Side-chain choices in a minibinder for an F-box domain protein

The target was an F-box domain protein, possibly a single domain of it: MTEFTFVQTCTACPEQYEVFSNGIQVGYLRLRHGHFRVDYPDCGGETIYSANTKGDGYFEDDERGFFLEEATKAIKAKLLSIEQEITFDDQD

The starting binder had this sequence: QSAEQKAKEALIKVLEKLNNTDDDAEIEKLGAEHVKAMQEYYKAAGKKRKKYHYLMSLLYVLPDKLEKKKPKKDIKKVIRKIIRELKKIKQ

This is the structural model for those sequences.
Amino acid sequence: MTEFTFVQTCTACPEQYEVFSNGIQVGYLRLRHGHFRVDYPDCGGETIYSANTKGDGYFEDDERGFFLEEATKAIKAKLLSIEQEITFDDQD
Amino acid sequence: QSAEQKAKEALIKVLEKLNNTDDDAEIEKLGAEHVKAMQEYYKAAGKKRKKYHYLMSLLYVLPDKLEKKKPKKDIKKVIRKIIRELKKIKQ
Repeated sequence: MTEFTFVQTCTACPEQYEVFSNGIQVGYLRLRHGHFRVDYPDCGGETIYSANTKGDGYFEDDERGFFLEEATKAIKAKLLSIEQEITFDDQD
Repeated sequence: QSAEQKAKEALIKVLEKLNNTDDDAEIEKLGAEHVKAMQEYYKAAGKKRKKYHYLMSLLYVLPDKLEKKKPKKDIKKVIRKIIRELKKIKQ
């Protein structure tokens, strides 16, 4: 389906990403103080996923894949929900 | 005229053409042009990206519907919503 581009936006703590589809930002990911957060569509938007992590400001190697996949699922679910809302809006 | 205003007007112009055609070859050409215009507007919009989340969601949805070749009626509904939201933005 839609392919996302993950761009890591901080090379030091905290581990952070911006997520894009067709050049439009659709996600923001940040791990800080053992708390991972995914916002839609950007920083300060709606928090659509959160979890506690082993890593404090960076993922431990054995958990990064899982949480990035959970972020992908959350963003996809949010975009599908928005598509449904747009479809049900009959006013022009 | 600001870069944002120029990009907005260029995007509206391509979207109006796209809304007014049923020709598959023209839709494919204008679809590609609209993605470029959309990306330029998105870049130029700056802080408005956070203020107009519904518009930003619509900008995501249109290329997806075009890629999946959804019914033209449904594509045009999204196009008209984008144009309406763009025209609401104060200059």

All structures and binding outcomes described here were computed predictions, with no affinity measurements behind them.

The first candidate changed binder Gln39 to Lys in helix 2, where the glutamine hydrogen-bonded to the backbone of target Asn22. Predicted affinity decreased, and the starting design remained the incumbent, the best design so far. The model could not place this variant reliably, leaving the cause unclear.

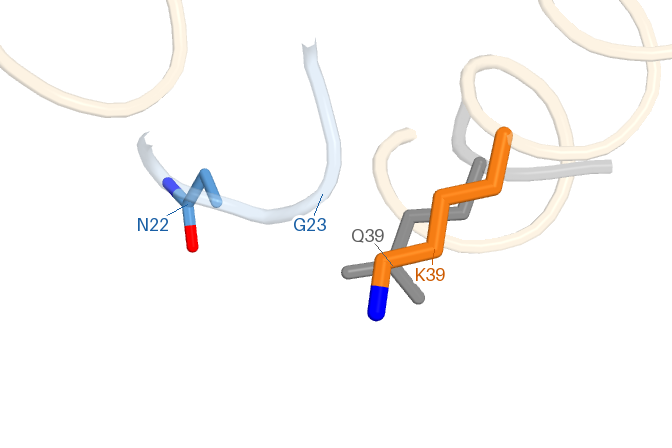
Gln39 to Lys near target Asn22 and Gly23, with the old side chain gray, the new one orange and target residues blue. Dashes in these pictures mark polar contacts in a single prediction; the description keeps to bonds found in a majority of the models.

Next came His53 to Arg in helix 3, replacing a ring that rested on target Pro41. Predicted affinity increased greatly, and this candidate became the incumbent. Arg53 kept that contact and added a salt bridge to target Asp42, so its reach and positive charge probably suited this acidic loop.

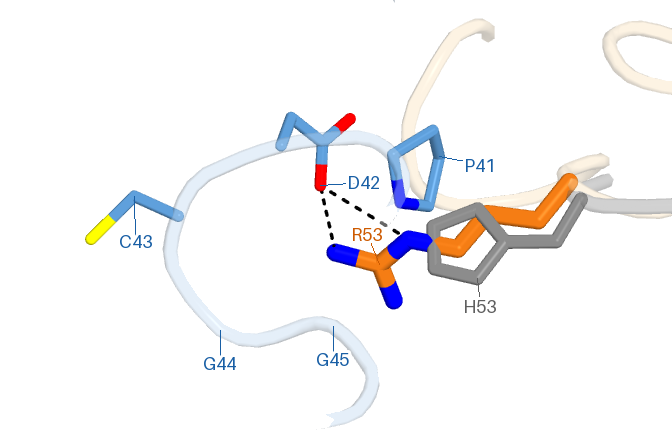
His53 to Arg near target Pro41 and Asp42.

In helix 4, Lys81 to Asn replaced a residue that touched target Ile86 and formed a salt bridge with target Asp89. By the model, this candidate was much less likely to bind, and it was dropped. Asn81 only grazed Ile86, but contacts also moved elsewhere, so the penalty could not be pinned on the missing bridge.

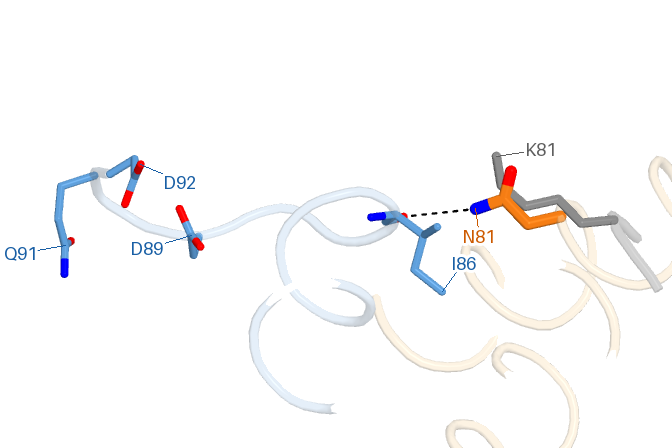
Lys81 to Asn near target Ile86 and Asp89.

Val61 to Met lengthened a helix 3 side chain lying against target Ile86. The mutation was predicted to destabilize the complex and was not kept. Met61 reached target Glu83 as well as Ile86, while binder Tyr42 lost target Gly23 and binder Lys81 lost its salt bridge. The extra length may have disturbed the wider fit.

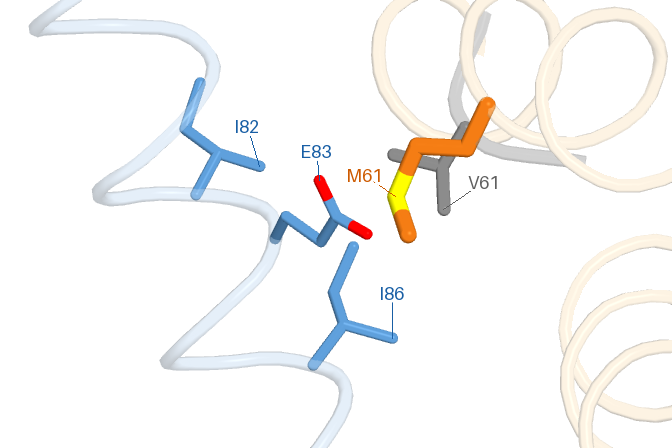
Val61 to Met near target Glu83 and Ile86.

Leu58 to Ser altered another helix 3 contact with target Ile86. Predicted affinity fell sharply, so the incumbent stood. Ser58 scarcely reached target Tyr40, Ile82 and Ile86, and binder Val61 also came away from Ile86. A small polar group was probably a poor cover for this hydrophobic surface.

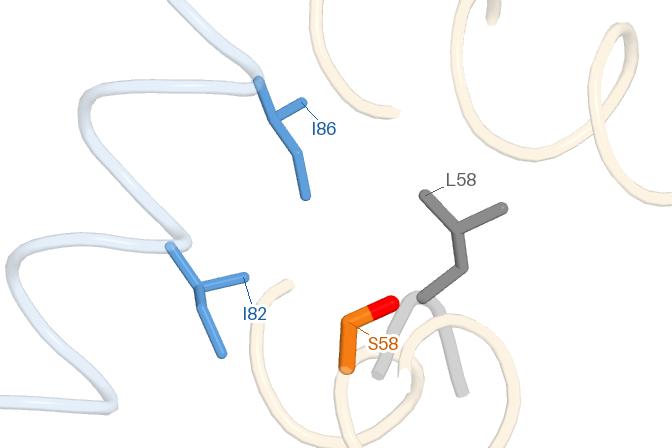
Leu58 to Ser near target Ile82 and Ile86.

Lys81 to Ser returned to the binder lysine that met target Ile86 and Asp89. The model rated this candidate less likely to bind, and it was set aside. Ser81 made no lasting contact with the target, although that did not explain why serine cost less than asparagine.

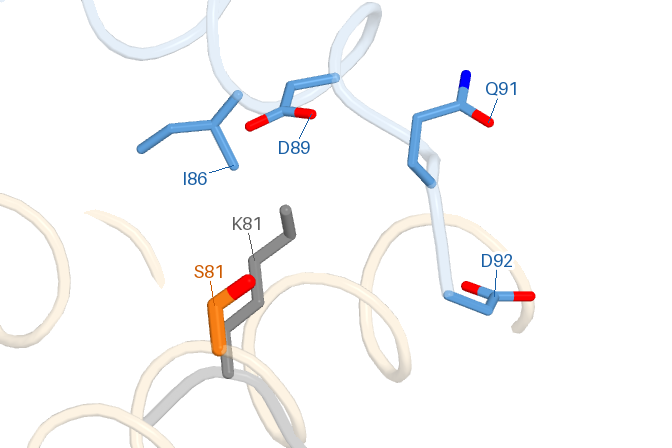
Lys81 to Ser near target Ile86 and Asp89.

Val78 to Ile added a carbon to a helix 4 residue that only brushed target Ile86. A large decrease in predicted affinity followed, and valine stayed. Ile78 now sat against Ile86, while binder Val61 lost its contact there. The two binder residues may have competed for space, though the size of the penalty was hard to explain.

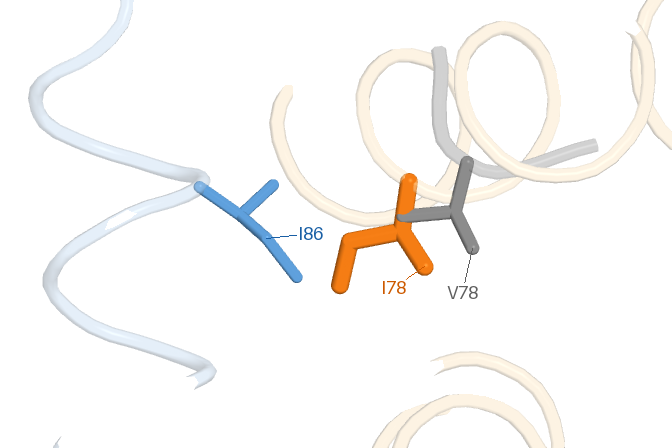
Val78 to Ile near target Ile86.

Tyr60 to Val removed a helix 3 aromatic ring that lay on target Ser21 and Leu79. This mutation was predicted to stabilize the complex and joined Arg53 in the incumbent. Val60 nestled against target Ile24, Val26 and Leu79, and binder Ser57, Leu59 and Lys65 gained contacts. A compact nonpolar side chain apparently let the helix settle better on this patch.

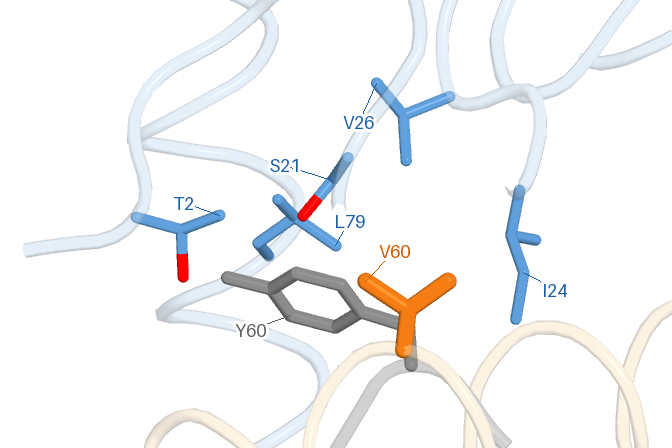
Tyr60 to Val near target Ser21, Ile24, Val26 and Leu79.

On that background, Arg53 to His restored the starting residue where arginine touched target Pro41 and paired with target Asp42. Predicted affinity decreased, so arginine was retained. His53 kept only the proline contact. Binder Lys50 took up a salt bridge to Asp42, but this seemingly did not compensate.

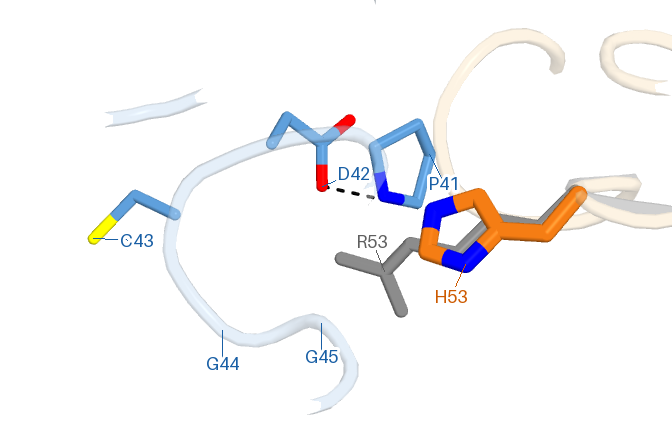
Arg53 to His near target Pro41 and Asp42.

Ser57 to Ala changed a helix 3 residue that hydrogen-bonded to target Tyr40 and touched target Ile82. Binding became less likely by the model, and serine stayed. Ala57 still met Ile82, but the binder shifted and its Arg53 lost the bridge to target Asp42. The serine hydroxyl probably helped hold the helix in position.

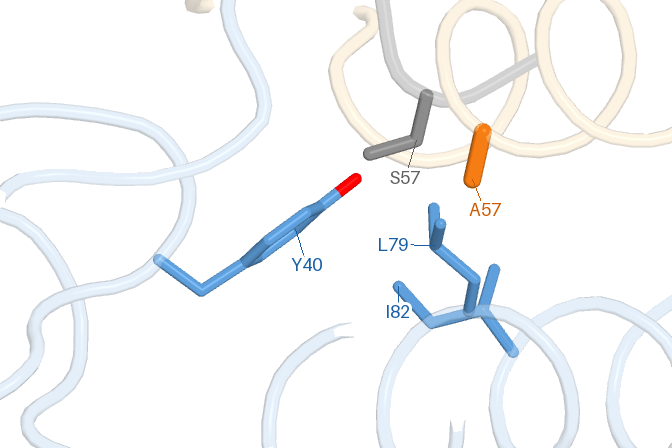
Ser57 to Ala near target Tyr40 and Ile82.

Lys81 to Ala shortened the binder side chain that still engaged target Ile86 and Asp89. Predicted affinity was essentially unchanged, and the incumbent kept its lysine. Ala81 hardly reached Ile86, but binder Tyr54 and Val78 gained packing, and binder Arg80 paired with target Asp90. The Asp89 bridge therefore looked dispensable, at least with Val60 present, which the asparagine and serine candidates had lacked.

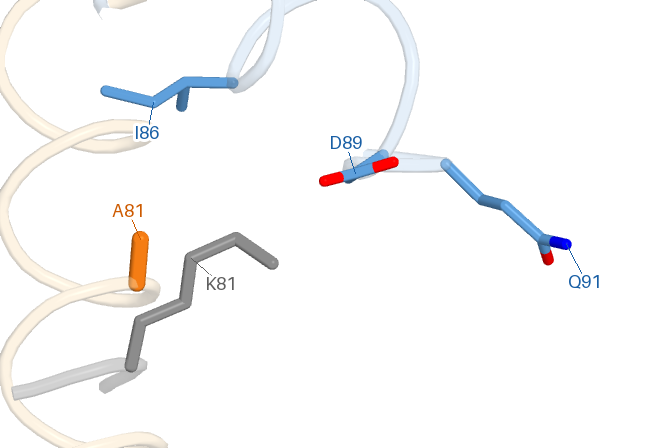
Lys81 to Ala near target Ile86 and Asp89.

Arg53 to Asp reversed the charge facing target Pro41 and Asp42. It was predicted to destabilize the complex severely and was discarded. Asp53 made only glancing contact with Pro41, and binder Lys50 lost its hold on target Asp42 and Cys43. Repulsion between the aspartates was a plausible cause, consistent with arginine leading and mostly neutral histidine falling in between.

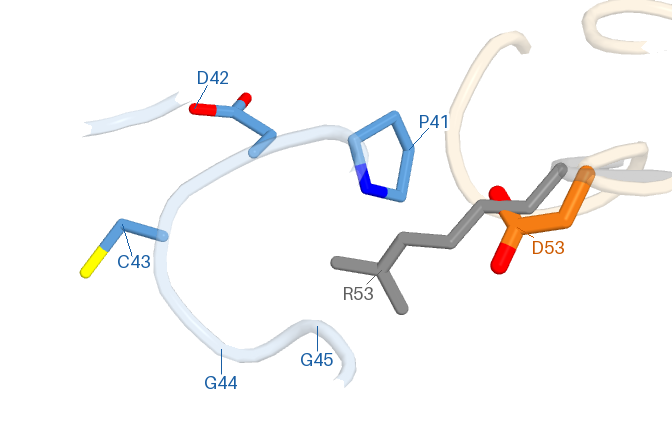
Arg53 to Asp near target Pro41, Asp42 and Cys43.

Lys65 to Met replaced a helix 3 lysine that both lay against target Glu83 and formed a salt bridge with it. Predicted affinity increased, and Met65 was carried forward. It preserved the packing, while binder Lys70 took over the bridge and binder Asp74 reached target Thr87. Methionine may have supplied the contact at a lower cost in shedding water.

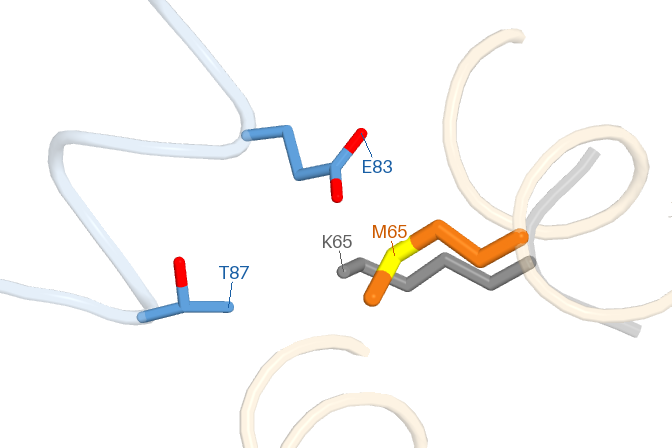
Lys65 to Met near target Glu83 and Thr87.

Lys50 to Arg exchanged positive side chains in helix 3, where lysine touched target Asp42 and hydrogen-bonded to the backbone of target Cys43. The model found this candidate about as likely to bind, and the incumbent stood. Arg50 only skimmed both residues, while binder Lys81 regained a bridge to target Asp89. Losses and gains may have balanced.

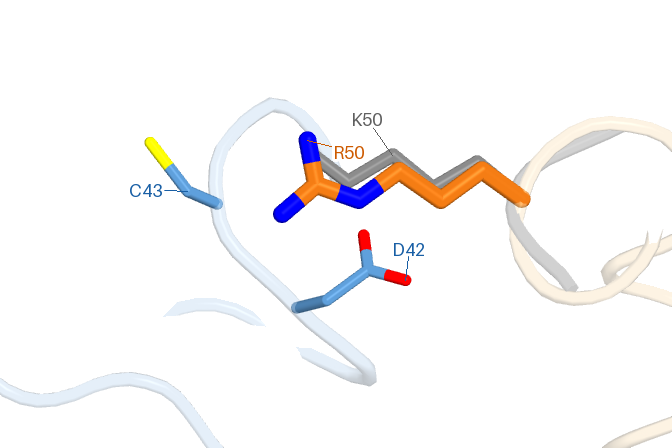
Lys50 to Arg near target Asp42 and Cys43.

Lys73 to Glu reversed a helix 4 charge that had no persistent partner on the target. Predicted affinity stayed about level, and the mutation was not adopted. Glu73 found no partner either, suggesting that this position lay outside the working interface.

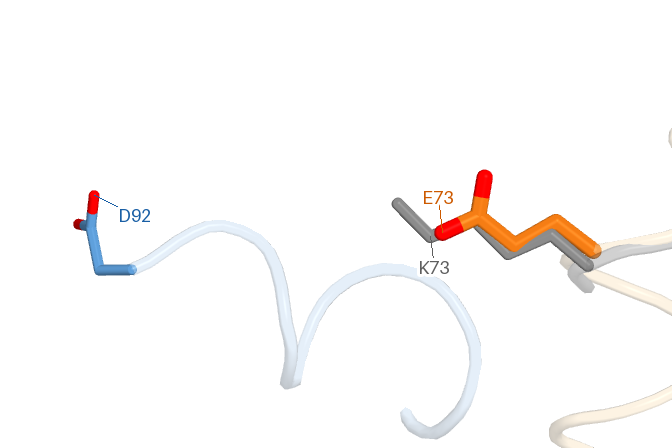
Lys73 to Glu, shown with target Asp92.

Val60 to Trp put a large ring where valine met target Ile24, Val26 and Leu79. The complex was predicted to be less stable, so valine remained. Trp60 spread across target Thr2, Ser21, Val26 and Leu79 but left Ile24, and binder Ser57 now bonded to target Tyr40 through its backbone instead of its hydroxyl. As with tyrosine, bulk probably hindered the seating of the helix.

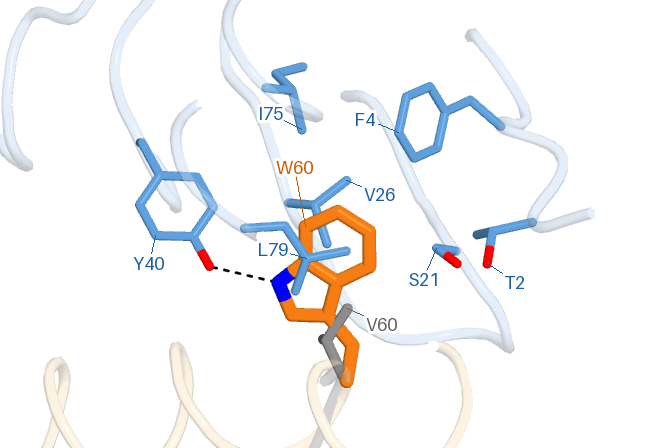
Val60 to Trp near target Thr2, Ser21, Val26 and Leu79.

Lys68 to His changed a helix 3 residue without a regular target contact. Predicted stability hardly moved, and lysine was kept. His68 touched target Met1, but a contact at a potentially mobile chain end may have been worth little.

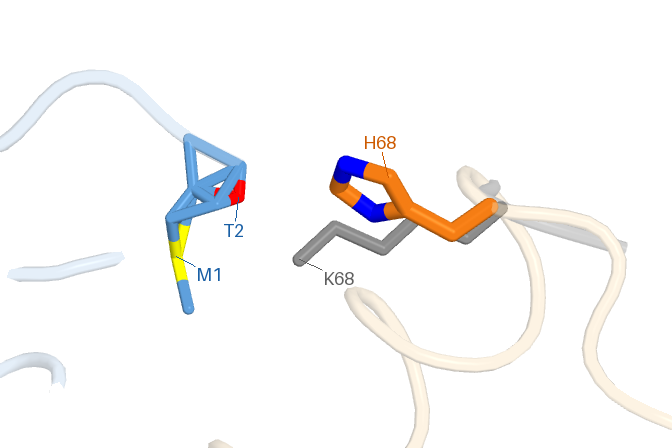
Lys68 to His near target Met1 and Thr2.

Pro63 to Ala altered a helix 3 residue at the fringe of target Asn22. By the model this candidate was more likely to bind, and it became the incumbent. Ala63 remained just as peripheral, but binder Val35 and Met38 gained contact with Asn22. Proline lacks the backbone hydrogen used in helical bonding, so alanine may have helped indirectly by making the helix more regular.

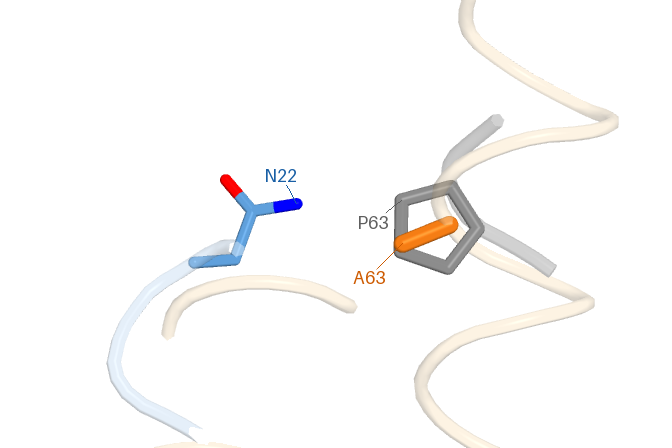
Pro63 to Ala near target Asn22.

The best design overall thus combined His53 to Arg, Tyr60 to Val, Pro63 to Ala and Lys65 to Met. Its predicted affinity was far above that of the start, and its interface was modelled with confidence.

Its sequence was: QSAEQKAKEALIKVLEKLNNTDDDAEIEKLGAEHVKAMQEYYKAAGKKRKKYRYLMSLLVVLADMLEKKKPKKDIKKVIRKIIRELKKIKQ

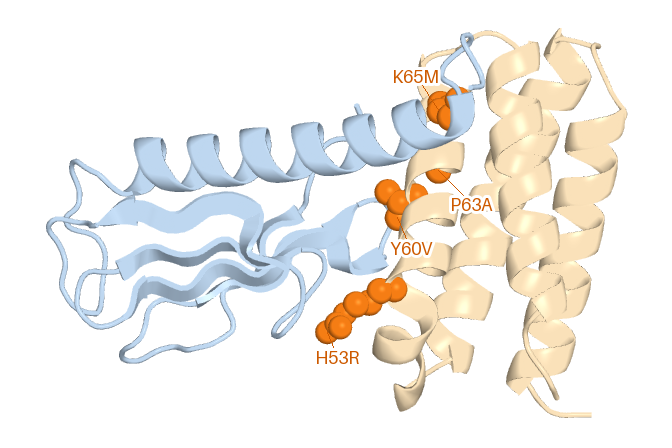
The final complex, with the target pale blue, the binder pale orange and side chains that differ from the start as orange spheres.

Taken together, the predictions favored an interface carried mainly by binder helix 3. They preferred a long, positive arginine at 53 beside target Pro41 and Asp42, a serine hydroxyl at 57 for target Tyr40, and a compact valine at 60 against target Ile24, Val26 and Leu79. Along the target helix, they favored nonpolar Leu58, Val61, Met65 and Val78 on the binder, with helix-friendly alanine at 63. From binder helix 2, Gln39 and Tyr42 hydrogen-bonded to the target backbone at Asn22 and Gln25.

The model disfavored binders with a negative charge at 53, aromatic bulk at 60, serine at 58, lysine at 39, proline at 63, or the larger side chains tried at 61 and 78. It tolerated the mutations at 50, 68 and 73, and at 81 it accepted alanine but not asparagine or serine. Extra contacts from one side chain did not reliably raise predicted affinity, so each mutation had to be judged by its effect on the whole interface.